# Minibinder side chains at a helical site on a TetR/AcrR regulator

The site on this TetR/AcrR family transcriptional regulator from Pseudonocardiaceae poses a mixed chemical problem. Its helices present glycine and alanine, which offer little side chain to grip, among aromatic rings and long, positively charged arginines and a lysine. A binder has to cover this uneven surface while compensating for the water it displaces from polar groups.

Target sequence: MSWRDFYARRDIMDAVLKQARGNQAATLPFEEIDRAEELFGGREQLLLALYYRWTQLLGGYLRAELVGPEDSDNSPRDESDNADRATAAWQRAHRKHPTLRAVLDAGIETYPAVLRPALEREQRMLAISAGLADPYEPVAEITRIGASFLALIRHADHVPARHSGPVGQLMRLLTPAS

Starting minibinder, 68 residues: PSLEDIEEFEKIFEEMKKILPYVLATSESEDKKLMSKKFVDLAYKYFEQGDLANAFFYAELFFDEVSD

In silico complex, binder last:
């Protein structure tokens, strides 16, 4: 696949998301829907591609947050900093791409069997990036930790900080020593 | 990676180099300034490694960050 085809796919995904945002006011042209189906193979495959897009964006924000400032090399990092940074990365991804997240949330309700594996991959990525799980632990355990962490991230995103302390501190209390 | 894609990234990176100083000078958000600089650095790092997919990706994150 050429880079030109890669960017054509991304442009169509952006057009679909723009129309989904406008669904409060407008619908997509049928031509955009037909081209999306032609390039992706159907609505379920489009949702999987959109989830991949979300996970890629989140991974990018996670990497940027978790790489320490280039001028702060003397600051010791504890494990609460990684969970707080992962929380910030997720919240940035959501703030910058709210329509994409809303489409995926609705898609999980509509196509749970199709999108559950992608959701679980997101959960594992968060758990590992936050330092709450080791990549060599059983996949089911990493997923469970990530599901709990994501639930706390989303709760903190809607509730003022006075309701709870840093998400990272809470997750350390919830994570077993072994 | 094609020569077209390399030239396309180089064109994009010149735009990023023009925009970044403006963001650093004018933004009131220290977080936005920090993240914008990180995205520029990551985009170029991957470009130097020949990883054009990640190079274009971090350029995209930069433009998302600065466009608000």
């Amino acid at each position: 696949m050429s880079w030109r085809d890669f960017y054509a796919r991304r442009d169509i995904m952006d057009a679909v998301l723009k129309q989904a945002r406008g669904n409060q006011a407008a619908t997509l042209p049928f031509e955009e829907i037909d081209r999306a189906e032609e390039l992706f193979g159907g609505r379920e495959q489009l949702l999987l591609a959109l989830y991949y897009r979300w996970t890629q964006l989140l991974g990018g924000y996670l990497r940027a947050e978790l790489v320490g400032p280039e001028d702060s090399d003397n600051s010791p990092r504890d494990e609460s900093d990684n969970a707080d940074r992962a929380t910030a990365a997720w919240q940035r991804a959501h703030r910058k791409h709210p329509t994409l997240r809303a489409v995926l949330d609705a898609g999980i309700e509509t196509y749970p069997a199709v999108l559950r594996p992608a959701l679980e991959r997101e959960q594992r990525m968060l758990a590992i990036s936050a330092g709450l799980a080791d990549p060599y632990e059983p996949v089911a355990e990493i997923t469970r930790i990530g599901a709990s962490f994501l639930a706390l991230i989303r709760h903190a995103d809607h509730v003022p900080a006075r309701h709870s302390g840093p998400v990272g501190q809470l997750m350390r209390l919830l994570t077993p020593a072994s | 990676p094609s020569l077209e894609d390399i030239e396309e990234f180089e064109k994009i990176f010149e735009e990023m180099k023009k925009i970044l100083p403006y963001v650093l000078a004018t933004s009131e958000s220290e977080d936005k300034k920090l993240m914008s600089k990180k995205f520029v650095d990551l985009a170029y790092k991957y470009f130097e490694q020949g990883d054009l997919a990640n190079a274009f990706f971090y350029a995209e994150l930069f433009f998302d960050e600065v466009s608000d």

All structures and binding effects described here are predicted by computation, and none is measured. Each round makes one replacement in the running best and ranks the variant against it.

## The rim and the end of helix 3

Round 1 makes D5Y in binder helix 1, where the aspartate hydrogen-bonds to target W3 and rests against it. The predicted interaction keeps the strength of the running best, so D5 stays. The tyrosine still touches W3 but lacks the hydrogen bond, suggesting an even trade between polar and aromatic contact.

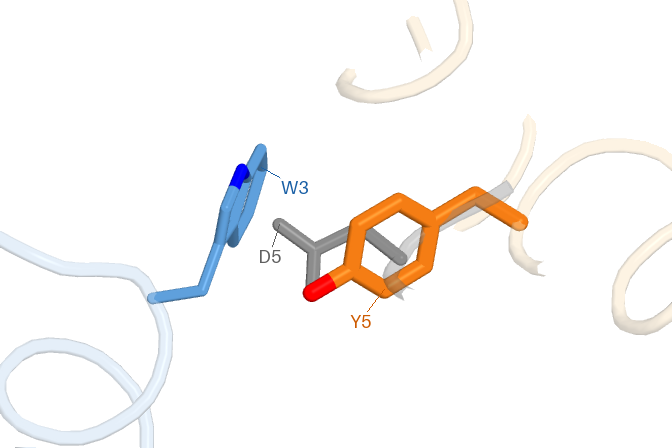
D5Y beside target W3, with the old side chain in gray, the new one in orange and the target's residues in blue. These views use one predicted model apiece and draw its polar contacts as dashes; the text goes by what most predictions agree on, which may be fewer bonds.

Round 2 makes E65F in binder helix 3, replacing a glutamate that forms a salt bridge with target R92. The thing to know about E65F is that it greatly weakens the predicted interaction, and it is dropped. The variant has no reliable modelled placement. A plausible cause is the loss of a negative charge facing a positive patch.

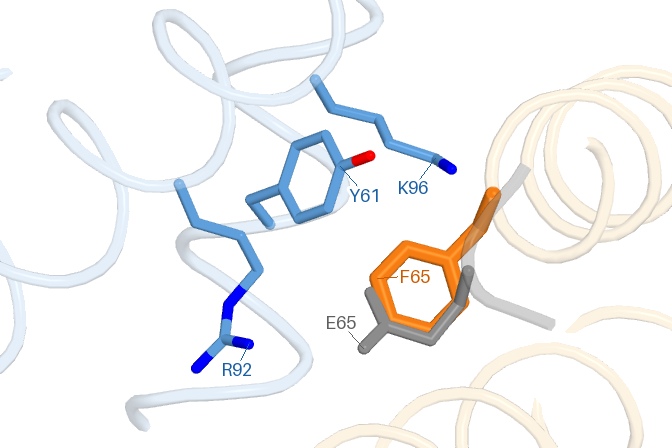
E65F with target Y61, R92 and K96.

Round 3 tries E65D, shortening the same partner of target R92. The binder with E65D is expected to bind less avidly than the running best, so the glutamate stays. Its bound position is also uncertain. The milder penalty than with phenylalanine suggests that charge helps, but that the reach of glutamate's extra methylene matters too.

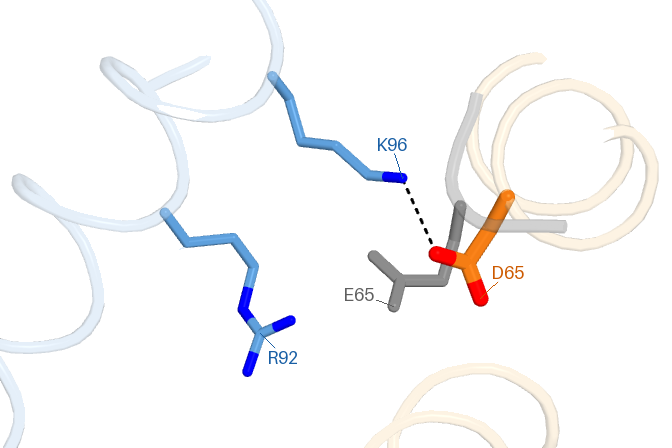
E65D with target R92 and K96.

## The face and tail of helix 3

Round 4 makes Y58D, where the binder's tyrosine lies over target G60 and hydrogen-bonds to target R63. The variant's predicted engagement with the target fades, and Y58 is retained. No dependable bound arrangement emerges. Aspartate could in principle pair with arginine, but it probably cannot replace a ring covering the flat surface at a glycine.

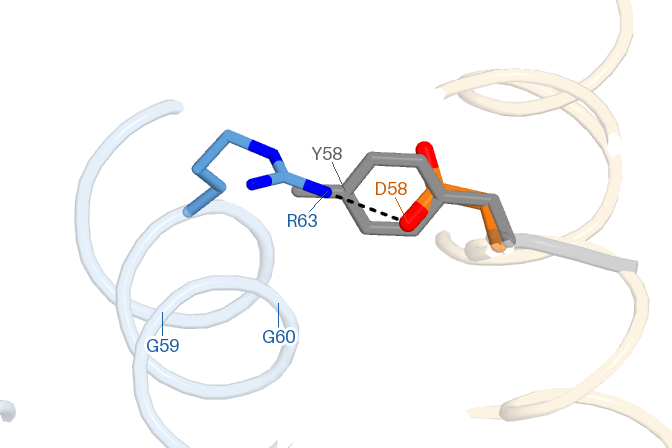
Y58D with target G59, G60 and R63.

Round 5 makes S67N near the binder's C terminus, where the serine has no lasting contact with the target. The predicted interaction gains strength, and this variant becomes the running best. The asparagine makes no lasting contact either, although neighbouring binder D68 now leans on target K96. The effect may be indirect, and the contacts do not establish its cause.

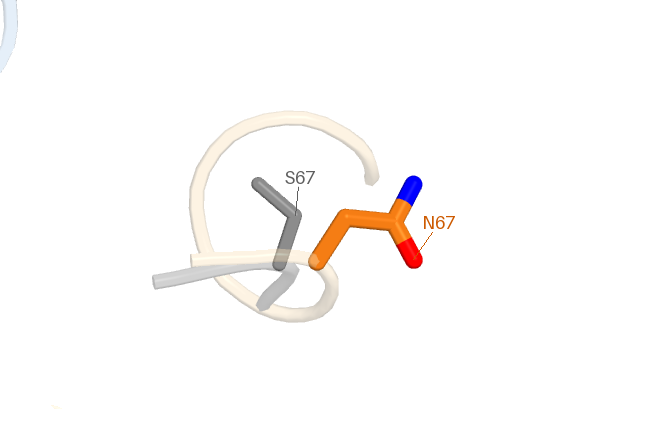
S67N, with no target residue near enough to be drawn.

## The central patch and its arginines

Round 6 makes F39Y in binder helix 2, where the phenylalanine sits against target Y61 and A64. The replacement is predicted to strengthen the interaction and is carried forward. The tyrosine only grazes target Y61, A64 and R92. Binder K38, L61 and D68 also lose their packing against target A64, G60 and K96, respectively, so the contacts leave the gain unexplained.

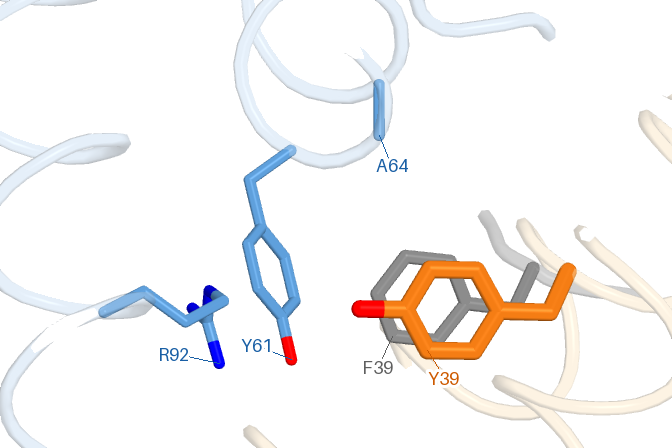
F39Y with target Y61, A64 and R92.

Round 7 makes F57Y in binder helix 3, adding a hydroxyl to a ring that nestles against target Q56, L57 and G60. This binder is expected to bind far less avidly than the running best and is set aside. It cannot be placed on the target with confidence. The space may be too tight for a longer side chain, or may bury the hydroxyl without a partner.

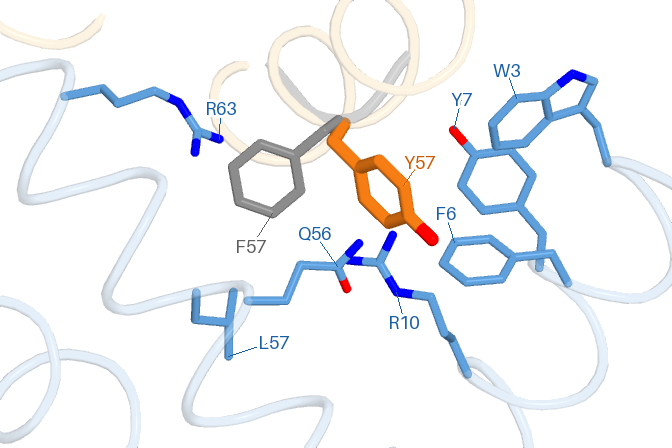
F57Y laid onto the earlier design's pose, with nearby target residues including R10, Q56, L57 and R63.

Round 8 makes E60Q, where the binder's glutamate forms a salt bridge with target R10. The variant's modelled engagement fades, so E60 stays. The glutamine holds no steady contact with the target. Because the two side chains are nearly the same size, the lost charge is the likely cause.

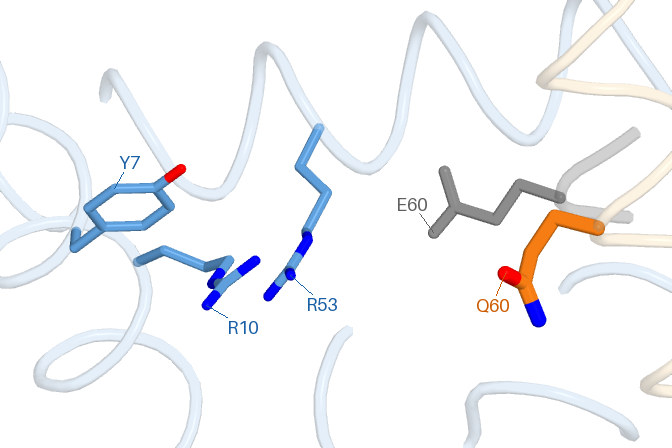
E60Q with target Y7, R10 and R53.

## Along helix 3

Round 9 makes A53F, enlarging a binder alanine that touches target W3. The computed interaction keeps about the strength of the running best, which is unchanged. The phenylalanine reaches target F6 and Q56 as well as W3. The added contact may be too peripheral to repay the cost of holding a large side chain still.

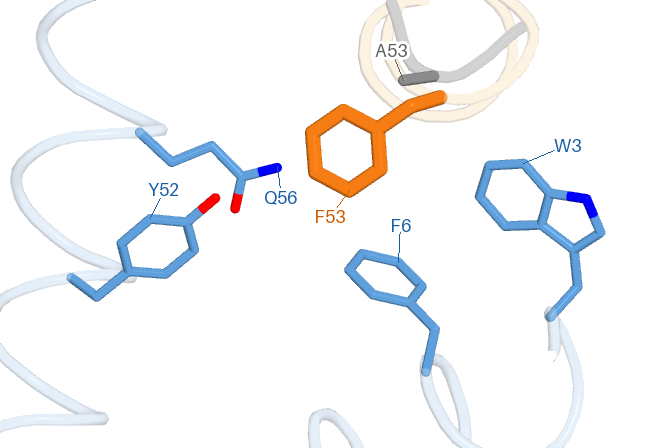
A53F with target W3, F6, Y52 and Q56.

Round 10 makes Y58L. In the running best, this binder tyrosine covers target G60 and hydrogen-bonds to both the G60 backbone and target R63. The replacement sharply weakens the predicted interaction and is discarded. The variant finds no convincing docked position. Together with Y58D, this suggests that neither a polar group nor hydrophobic bulk can stand in for a flat ring bearing a hydroxyl.

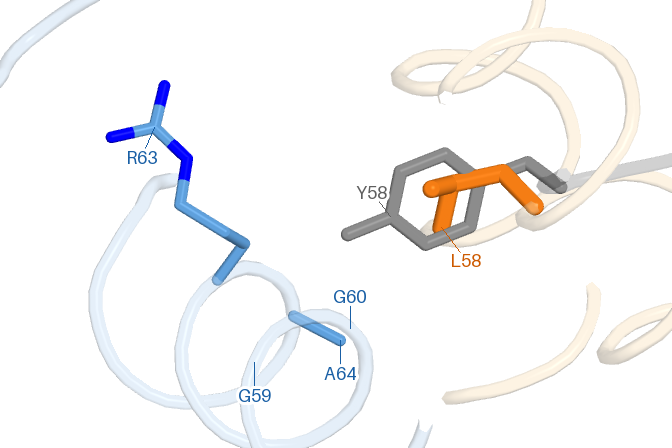
Y58L with target G59, G60, R63 and A64.

Round 11 makes F57L, returning to the binder phenylalanine that lies against target Q56, L57 and G60. The binder with F57L is expected to bind more avidly, and it becomes the running best. The leucine only brushes those residues and target R63, while binder L61 regains its contact with target G60. A smaller nonpolar side chain may let the helix seat better, which would also fit the penalty for tyrosine.

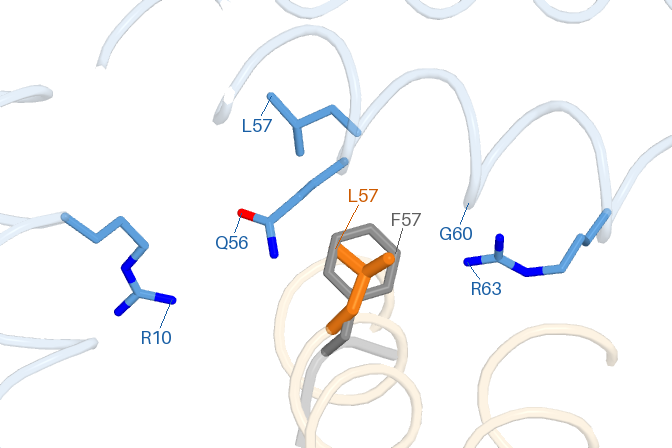
F57L with target R10, Q56, L57, G60 and R63.

Round 12 tries A53Y at the binder alanine beside target W3. The variant's predicted engagement remains steady, and A53 is kept. The tyrosine contacts target W3 and Q56 and hydrogen-bonds to target Y52 and Q56, while binder L57 settles against Q56. The new hydrogen bonds may merely replace bonds to water. As with phenylalanine here, more contact brings no clear benefit.

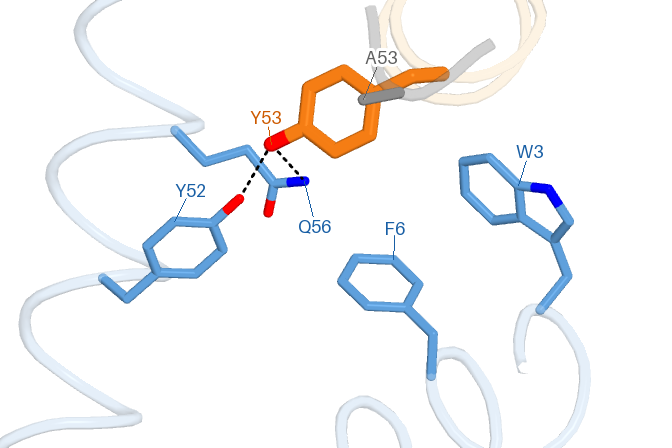
A53Y with target W3, F6, Y52 and Q56.

Round 13 makes N54Q, lengthening a binder amide that hydrogen-bonds to target R63. The modelled interaction is about as strong as that of the running best, so N54 stays. The glutamine also bonds to R63, whose flexible side chain can probably accommodate either length.

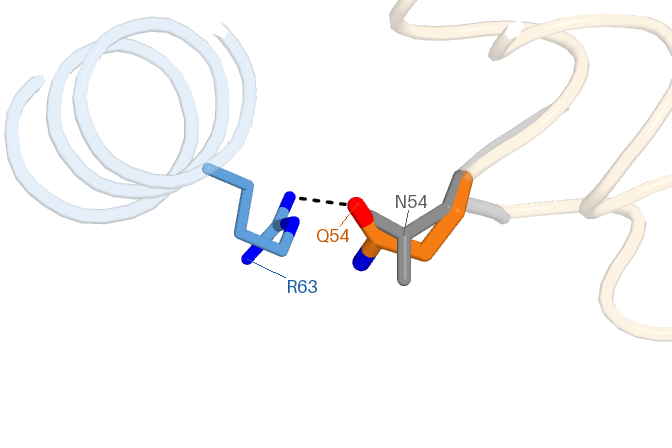
N54Q with target R63.

Round 14 makes L61H, where the binder's leucine fits against target G60 and Y61. The thing to know about L61H is that it severely weakens the predicted interaction, so the leucine remains. No trustworthy bound geometry is obtained. Histidine probably brings polar nitrogens and a different shape into a spot suited to nonpolar packing.

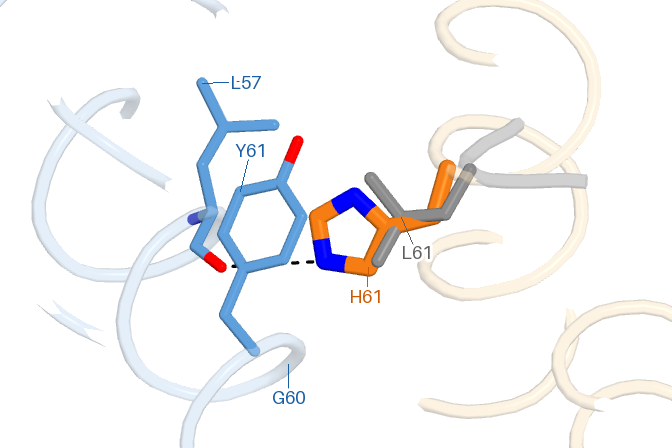
L61H with target L57, G60 and Y61.

Round 15 makes E60P, at a binder glutamate that now forms salt bridges with target R10 and R53. The variant's predicted engagement fades steeply, and it is not kept. The proline has no persistent target contact, although binder Y39 and L57 pick up some packing. Proline removes the charge and also tends to distort a helix, which may explain why it costs more than glutamine.

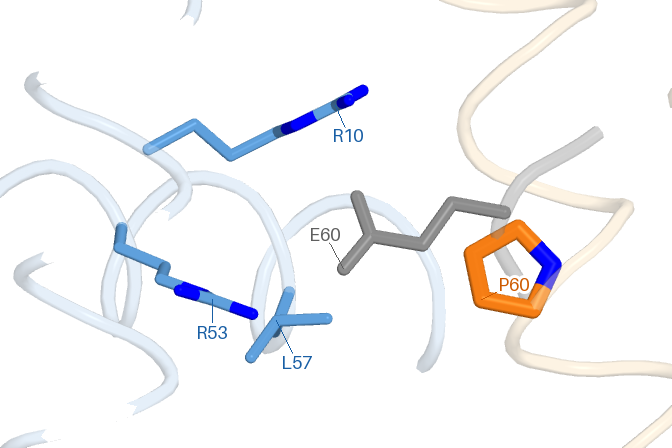
E60P with target R10, R53 and L57.

## Helix 2 and the target loop

Round 16 makes K38L, where the binder's lysine hydrogen-bonds to the backbone of target A64 and V67. The binder with K38L is expected to bind less avidly than the running best, so K38 stays. The leucine rests on target A64, and binder L34 gains a contact with target P69. That packing apparently does not make up for an amino group that satisfies backbone carbonyls where the target helix gives way to a loop.

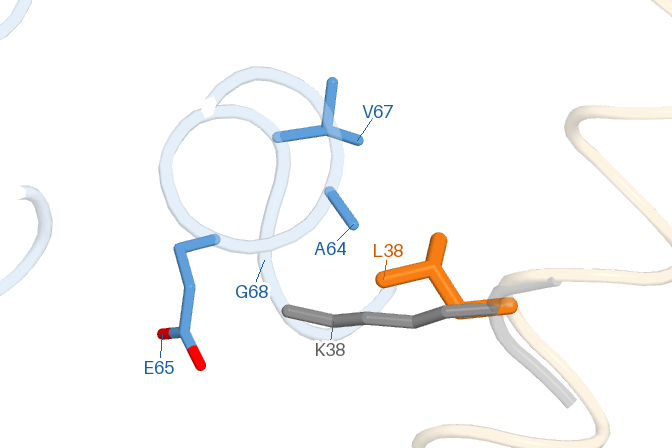
K38L with target A64, E65, V67 and G68.

## The whole interface

The best design overall carries S67N, F39Y and F57L. It ranks far above the start, and its interface is predicted with confidence.

Final sequence: PSLEDIEEFEKIFEEMKKILPYVLATSESEDKKLMSKKYVDLAYKYFEQGDLANAFLYAELFFDEVND

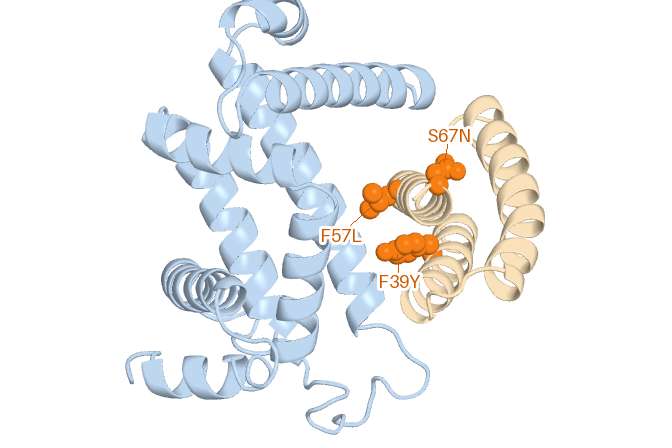
The final complex, with the target in pale blue, the binder in pale orange and the side chains that differ from the start as orange spheres.

The predictions favor a binder whose helix 3 fits closely over target G60. On the binder, that means tyrosine at 58 for its ring and hydrogen bonds, leucine at 61 for nonpolar packing, and leucine in preference to an aromatic ring at 57.

Around this centre, they favor charged side chains with enough reach. Binder E60 pairs with target R10 and R53, and binder K38 bonds to the target backbone at A64 and V67. Binder E65 pairs with target R92 in the starting model and with target K96 in the final one. Tyrosine at binder position 39 and asparagine at 67 are also preferred, for reasons the contacts do not reveal, while positions 5, 53 and 54 tolerate the replacements tried without benefit.

The binder changes to avoid, by these predictions, are neutralizing either glutamate, shortening E65, placing proline at 60, introducing tyrosine at 57 or histidine at 61, and trading the hydrogen bonds of Y58 or K38 for plain hydrophobic bulk.